# Designing a nanobody against a DUF433 protein

The starting design is a nanobody (VHH) for which modelling finds no settled position on its target, a DUF433 domain-containing protein from unclassified Casjensviridae. All structures and binding changes here are computational predictions, not observations.

Target: MTEPLVTIQDVRSAGFCVPGIKRVCASYNLDLRALVKTGLPLNEVEAINDIHVQRVVTKTKERIAHGEQ

Starting binder: QVQLVESGGGLVQAGGSLRLSCAASGFTDNILNYAWFRRAPGKEREFVAAIMDLLEDTFYTDSVKGRFTISRDHAKNTVSLQMNSLRPEDTAVYYCAASRSPLRVSSVSDVDYWGQGTRVTVSA

Computed backbone of the complex, before any changes:
């Protein structure tokens, strides 16, 4: 069983620059290496109350809804 | 569109140093992985060094480890290659390369964008 993952491709789709995603990951203790290599559990990322993070979550949900990985 | 323009090549004596620079333009808010490749006369392009833009991990071919340093400047949107203790076998055209793949760049097949190249000649 595979849980939905937020991927680095979702971050690119949300328009993040490199300093921006580094700052967000540091602020919320998100594993940057895991994000790049495997992805982060959607349910963990979605729980973050931050408008920039929720923009990424929206991209993840759009990708999953269209059957993309 | 992404464009890569190299500079800093030239003629240098063995043991000398050069710093190559690669200016990236186009999708500047994209996350890309960067590398330097080189092609000696009569040979194929070979991997020299790579940097993962987001993670900042760096990788080097064995023959340049300890002598070359790849670096990234997000403010200037440049990738640089500091080349120290140069040897005649380092003589080549050096190419800046970039990839949209989240994996590190390690071979020519990984590359999405190439620069035009800058020539480095190391004399004995």
């Amino acid at each position: 069983m595979t849980e939905p993952l937020v991927t680095i491709q979702d971050v690119r789709s949300a328009g993040f620059c490199v300093p921006g995603i580094k700052r967000v990951c540091a602020s919320y203790n998100l594993d940057l290496r895991a994000l790049v290599k495997t992805g982060l559990p959607l349910n963990e990322v979605e729980a973050i109350n931050d408008i920039h993070v929720q923009r990424v979550v929206t991209k993840t949900k759009e990708r999953i809804a269209h059957g993309e990985q | 569109q992404v464009q890569l323009v190299e500079s800093g090549g030239g003629l240098v004596q063995a043991g000398g140093s050069l710093r190559l620079s690669c200016a990236a333009s186009g999708f500047t808010d994209n996350i890309l992985n960067y590398a330097w490749f080189r092609r000696a006369p009569g040979k194929e392009r070979e991997f020299v060094a790579a940097i993962m833009d987001l993670l900042e991990d760096t990788f080097y071919t064995d023959s340049v480890k300890g002598r070359f340093t790849i670096s990234r400047d997000h403010a200037k949107n440049t990738v640089s290659l500091q080349m120290n203790s140069l040897r005649p076998e380092d003589t080549a055209v050096y190419y800046c390369a970039a990839s949209r793949s989240p994996l590190r760049v390690s071979s020519v097949s990984d590359v999405d964008y190439w620069g035009q190249g800058t020539r480095v000649t190391v004399s004995a």

Numbering runs sequentially along each chain, without an antibody scheme. Every swap is in the binder.

## Candidate 1

Q: Binder Leu32, in CDR1, has no reliable contacts. True or false: with Leu32Phe, predicted binding weakens.

A: False; it improves, and this becomes the working design. Phe32 rests against target Arg12, Val18 and Ile21, where its larger ring probably fills a mostly nonpolar patch better.

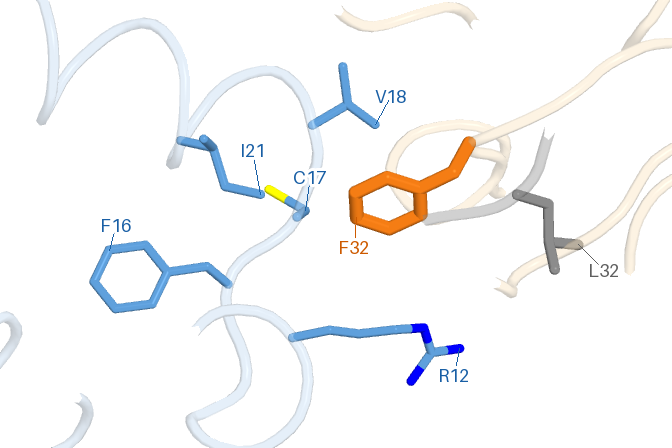
Leu32Phe (old side chain gray, new orange) with target Arg12, Phe16, Cys17, Val18 and Ile21 (blue). Only one of the repeated predictions is pictured each time, with dashes for its possible hydrogen bonds; the text counts only contacts that most of the models share.

## Candidate 2

Q: Pro102, in CDR3, lies against target Ile8 and Arg12. Should Pro102Asn go into affinity maturation?

A: No; it is predicted to undermine binding. The pose becomes uncertain, perhaps because the loop needs proline's rigidity.

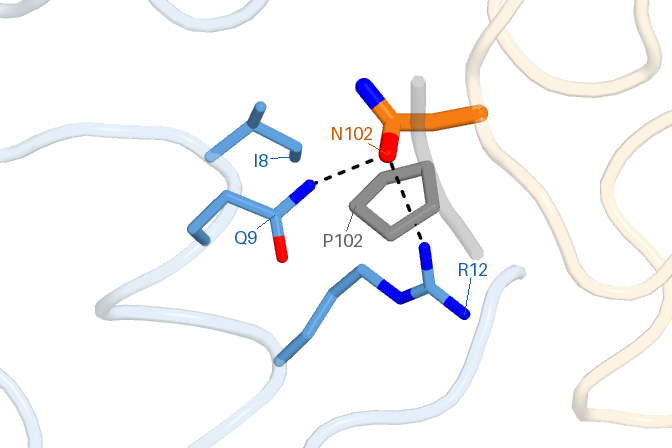
Pro102Asn with target Ile8, Gln9 and Arg12.

## Candidate 3

Q: Can Pro102Tyr, replacing the same proline beside target Ile8 and Arg12, out-bind the working design?

A: No, it falls short in the prediction. Tyr102 meets target Ile8 and Gln9 but leaves Arg12, suggesting that a bulky ring fits less well.

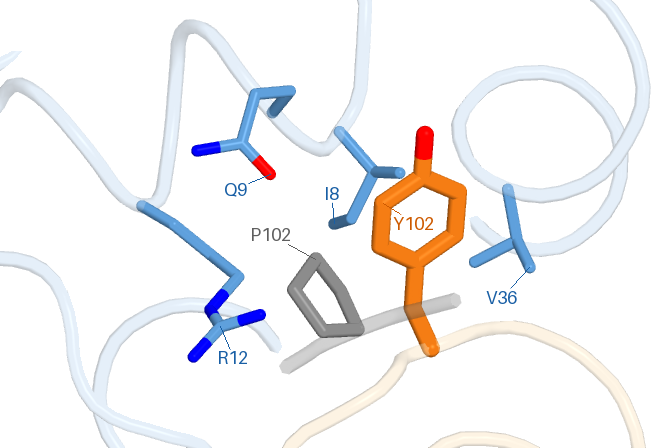
Pro102Tyr with target Ile8, Gln9, Arg12 and Val36.

## Candidate 4

Q: Binder Pro102 touches target Ile8 and Arg12, and its neighbour Leu103 touches target Gln9. True or false: Pro102Phe+Leu103Arg lowers predicted affinity.

A: True, sharply. No dependable pose remains to show which swap does the damage.

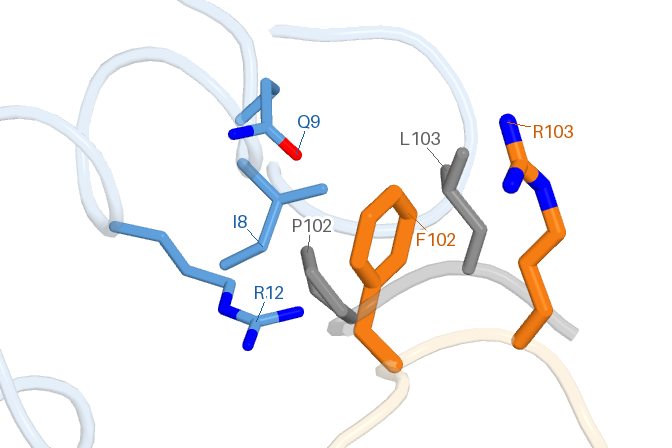
Pro102Phe+Leu103Arg with target Ile8, Gln9 and Arg12.

## Candidate 5

Q: In CDR1, Asp29 contacts target Cys17 and Pro19 and hydrogen-bonds to Val18, backbone to backbone. Binder Asn30 grazes target Phe16 and Cys17. Should Asp29Ile+Asn30Trp go forward?

A: No; modelled binding weakens. Ile29 only brushes target Phe16 and Cys17, while Trp30 meets target Arg12. The binder shifts, its Glu56 pairing with target Lys22 and its His74 reaching target Val18. These gains apparently cannot offset Phe32 leaving target Val18 and Ile21, and Asp57 losing its salt bridge to target Lys37.

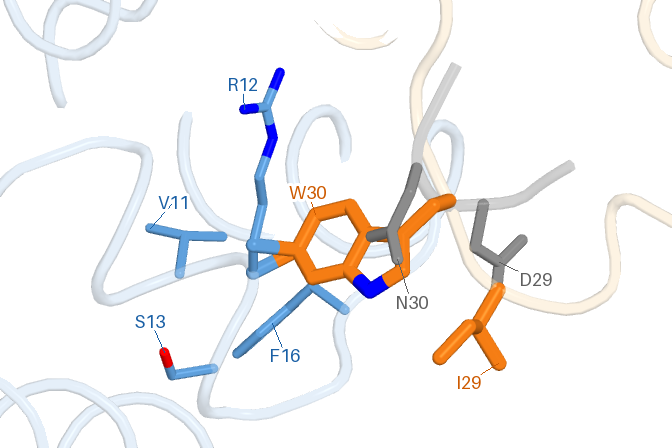
Asp29Ile+Asn30Trp, with the old binder laid onto the new pose, beside target Val11, Arg12, Ser13 and Phe16.

## Candidate 6

Q: Binder Phe32 covers target Arg12, Val18 and Ile21. Arg100, in CDR3, makes a backbone hydrogen bond to that same arginine, bringing like charges close. Can Phe32Glu+Arg100Trp beat the working design?

A: No, it is predicted to fall far short, with no clear pose. A charge on the nonpolar patch is a plausible cause, though neither swap is tested alone.

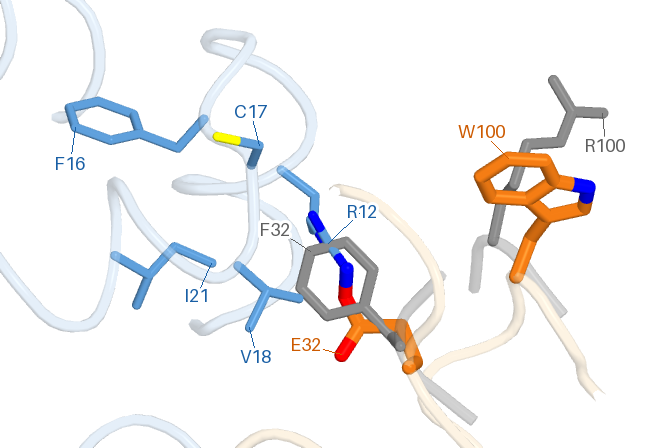
Phe32Glu+Arg100Trp with target Arg12, Val18 and Ile21.

## Candidate 7

Q: Binder Phe32 and Pro102 together cover target Ile8, Arg12, Val18 and Ile21. True or false: Phe32Met+Pro102Trp is expected to bind less well.

A: True. The binder has no definite placement, possibly because two well-fitting side chains go at once.

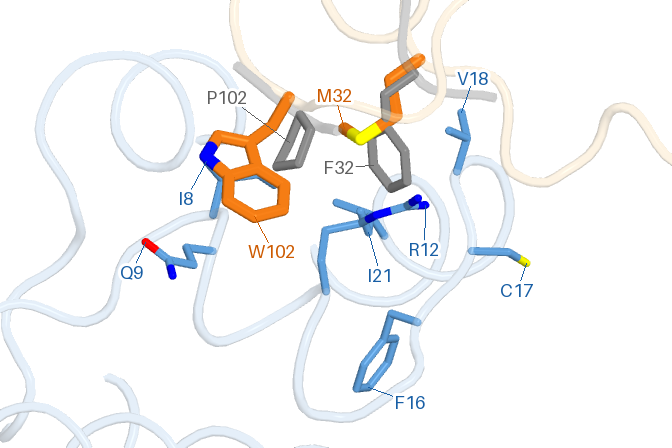
Phe32Met+Pro102Trp with target Ile8, Arg12, Val18 and Ile21.

## Candidate 8

Q: Asp53, in CDR2, skims target Lys22, while binder Arg100 sits by target Arg12. Should Asp53Val+Arg100Asp enter affinity maturation?

A: Yes; predicted binding rises greatly, and both swaps join the working design. Val53 contacts target Val18, and Asp100 keeps the backbone hydrogen bond to target Arg12. Binder Asn30 now leans on and hydrogen-bonds to that arginine, and Phe32 reaches target Cys17, although Asp57 loses a salt bridge to target Arg33. Added nonpolar contact and relief of charge repulsion may both contribute.

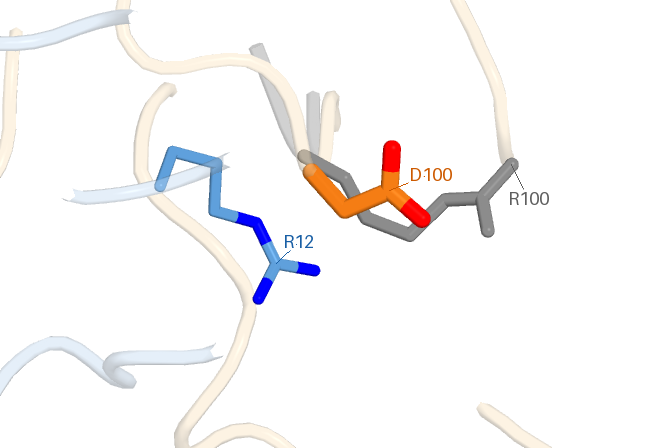
Arg100Asp with target Arg12.

## Candidate 9

Q: Binder Phe32 now spans target Arg12, Cys17, Val18 and Ile21, and Leu103 meets target Gln9. Can Phe32Trp+Leu103Thr out-bind the working design?

A: No, it trails badly in the model. Trp32 trades target Cys17 for Ile8, and Thr103 hardly reaches target Gln9. Binder Asn30 releases target Arg12, while Leu54 moves from target Ile8 to target Leu32. The larger ring may crowd the interface, or threonine may be too short.

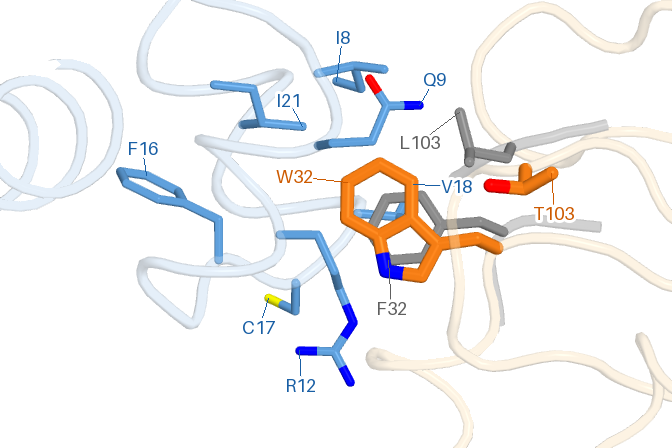
Phe32Trp+Leu103Thr with target Ile8, Gln9, Arg12, Val18 and Ile21.

## Candidate 10

Q: Binder Pro102 now touches target Ile8, Gln9 and Arg12, with Leu103 also on that glutamine. True or false: in this background, Pro102Phe+Leu103Arg weakens predicted binding.

A: True, again by a wide margin. Phe102 misses target Arg12, and Arg103 finds no lasting partner. The disturbance seems to spread to CDR1, where Asn30 loses its hydrogen bond and Phe32 leaves target Cys17.

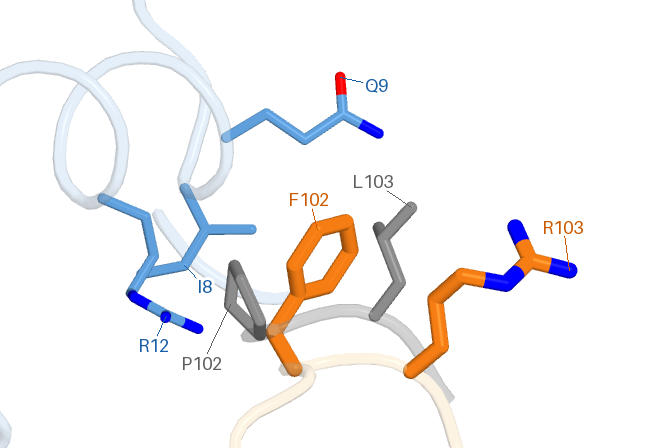
Pro102Phe+Leu103Arg with target Ile8, Gln9 and Arg12.

## Candidate 11

Q: Asp57, in CDR2, forms a salt bridge with target Lys37. Should Asp57Glu go forward?

A: Optional; predicted binding is about the same, and Asp57 stays. The longer glutamate pairs with both target Arg33 and Lys37, but its flexibility may offset the extra bridge.

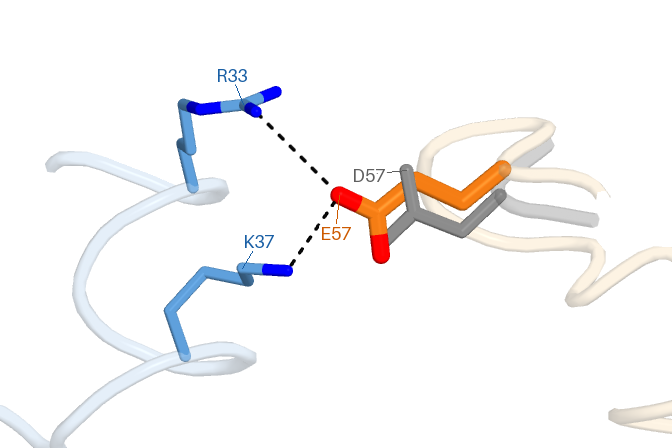
Asp57Glu with target Arg33 and Lys37.

## Candidate 12

Q: Binder Asp100 has a backbone hydrogen bond to target Arg12. Can Asp100Asn beat the working design?

A: No, the prediction is a tie, so Asp100 stays. Neutral asparagine keeps the bond, suggesting that a negative charge is unnecessary here.

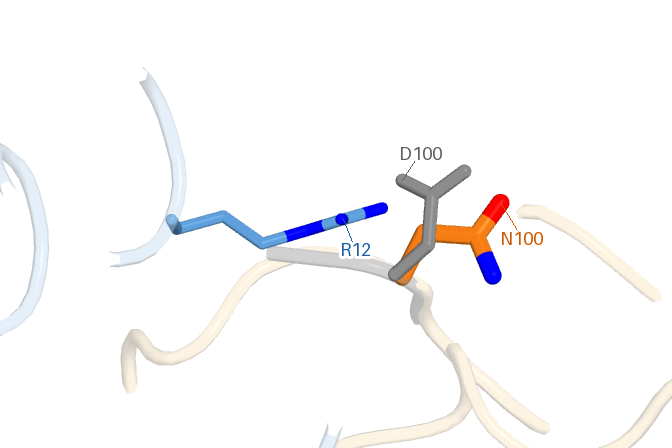
Asp100Asn with target Arg12.

## Candidate 13

Q: Binder Pro102 nestles against target Ile8, Gln9 and Arg12. True or false: Pro102Met reduces computed affinity.

A: True, greatly. Methionine touches the same residues, but binder Asp100 loses its backbone bond and Leu103 leaves target Gln9. Proline probably holds its neighbours in position.

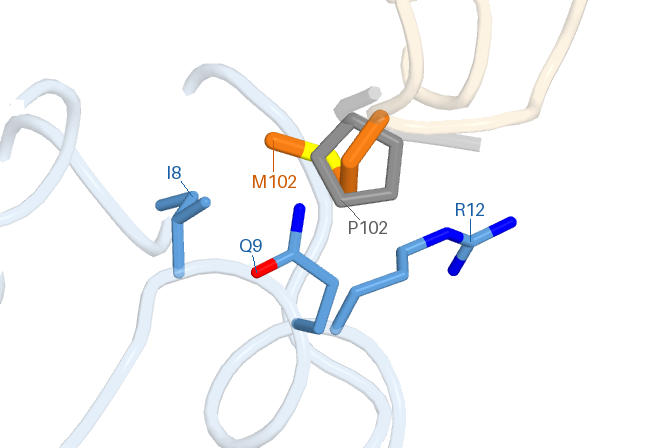
Pro102Met with target Ile8, Gln9 and Arg12.

## Candidate 14

Q: Binder Phe32 covers target Arg12, Cys17, Val18 and Ile21, and Leu103 rests on target Gln9. Should Phe32Met+Leu103Tyr be adopted?

A: No; expected binding drops. Met32 contacts only target Ile8 and Arg12, and Tyr103 grazes target Gln9. Target Arg12 gains a backbone hydrogen bond with binder Asn30 but loses contact with Pro102. Uncovering the nonpolar patch may be the cost, though either swap could contribute.

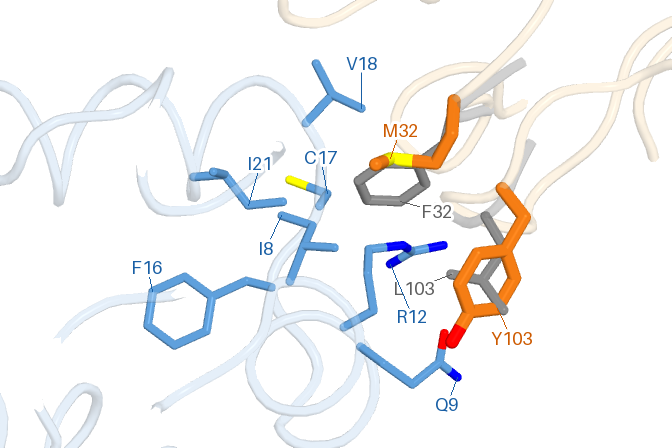
Phe32Met+Leu103Tyr with target Ile8, Gln9, Arg12, Val18 and Ile21.

## Candidate 15

Q: Leu55, in CDR2, lies along a target helix at Leu32, Arg33, Val36 and Lys37. Can Leu55Met out-bind the working design?

A: No, its predicted binding is weaker. Met55 keeps all but target Lys37, so branched leucine may simply fit this helix more snugly.

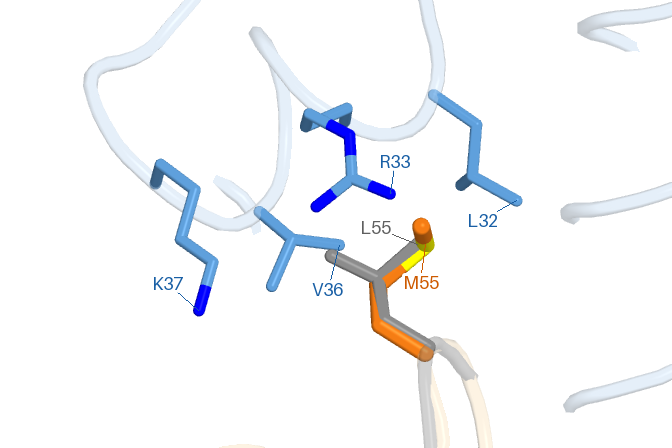
Leu55Met with target Leu32, Arg33, Val36 and Lys37.

## Candidate 16

Q: Binder Val53 touches target Val18, and Pro102 touches target Ile8, Gln9 and Arg12. True or false: Val53Pro+Pro102Gly weakens modelled binding.

A: True, severely. Packing gives way to backbone hydrogen bonds, from Pro53 to target Lys22 and from Gly102 to target Arg12. Binder Leu54 gains target Leu32 and Asp57 bridges to target Arg33, but Asn30 leaves target Arg12 and Leu55 leaves target Lys37. Both swaps alter backbone freedom and may reshape their loops.

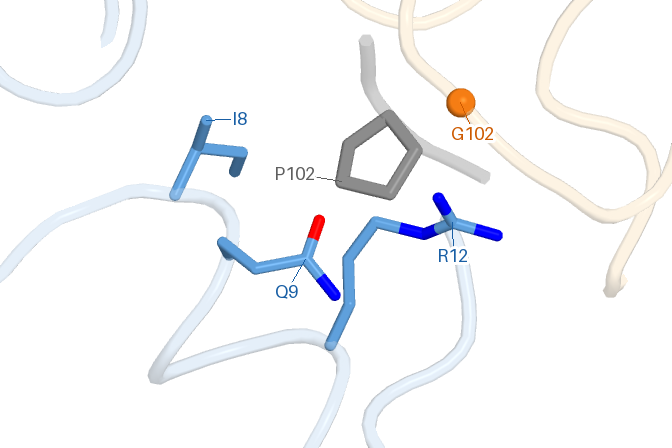
Pro102Gly with target Ile8, Gln9 and Arg12.

## Candidate 17

Q: Binder Asp29 contacts target Cys17 and Pro19 and bonds to the backbone of target Val18. Should Asp29Phe enter affinity maturation?

A: No; it is predicted to hurt binding. Phe29 preserves those contacts, but neighbouring Asn30 loses its hydrogen bond to target Arg12, which may explain the decline.

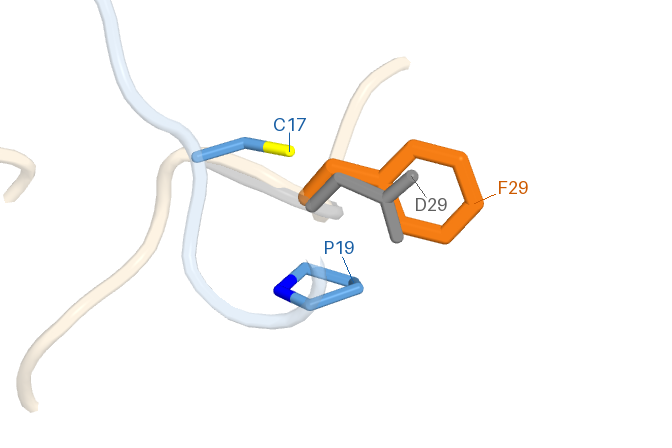
Asp29Phe with target Cys17 and Pro19.

## Candidate 18

Q: Binder Phe32 sits against target Arg12, Cys17, Val18 and Ile21. Can Phe32Leu, restoring the starting residue, beat the working design?

A: No, computed binding falls far short. Leucine loses target Cys17 and Ile21, and binder Asn30 switches to a backbone hydrogen bond with target Arg12. The broad ring still appears important in this background.

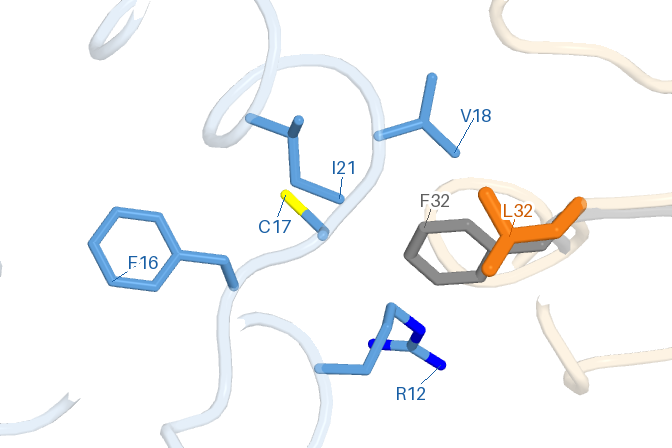
Phe32Leu with target Arg12, Cys17, Val18 and Ile21.

## What this target wants

The best design is candidate 8, carrying Leu32Phe+Asp53Val+Arg100Asp. It has a confidently modelled interface and is predicted to bind far better than the start.

Final binder: QVQLVESGGGLVQAGGSLRLSCAASGFTDNIFNYAWFRRAPGKEREFVAAIMVLLEDTFYTDSVKGRFTISRDHAKNTVSLQMNSLRPEDTAVYYCAASDSPLRVSSVSDVDYWGQGTRVTVSA

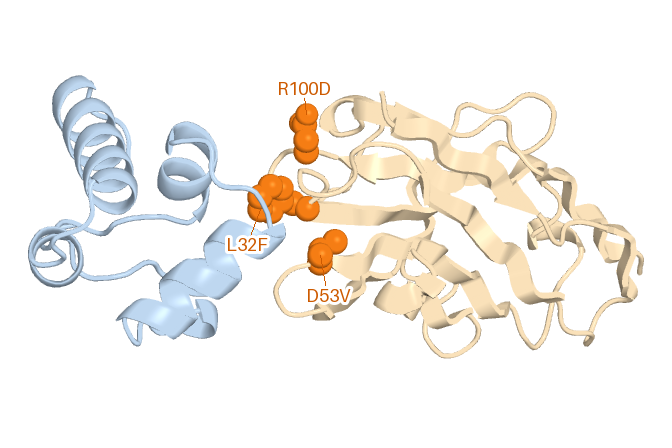
The final complex, with the target pale blue, the binder pale orange and side chains changed from the start as orange spheres.

In CDR1, the predictions favor phenylalanine at 32 to cover target Arg12, Cys17, Val18 and Ile21. They also favor keeping Asp29 against the target backbone and Asn30 hydrogen-bonded to target Arg12.

In CDR2, the favored design presents nonpolar side chains: Val53 on target Val18, Leu54 (never varied) among target Ile8, Ile21, Lys22 and Val36, and Leu55 along the helix. Either acidic residue at binder position 57 can pair with target Lys37.

In CDR3, the predictions favor proline at 102, with aspartate or asparagine serving equally at 100. Leu103 is worth keeping on target Gln9, though it is only varied alongside other swaps.

The models argue against replacing binder Phe32, Leu55 or Pro102, against phenylalanine at 29 and, less certainly, against a positive charge beside target Arg12. A new contact counts for little when the swap dislodges others.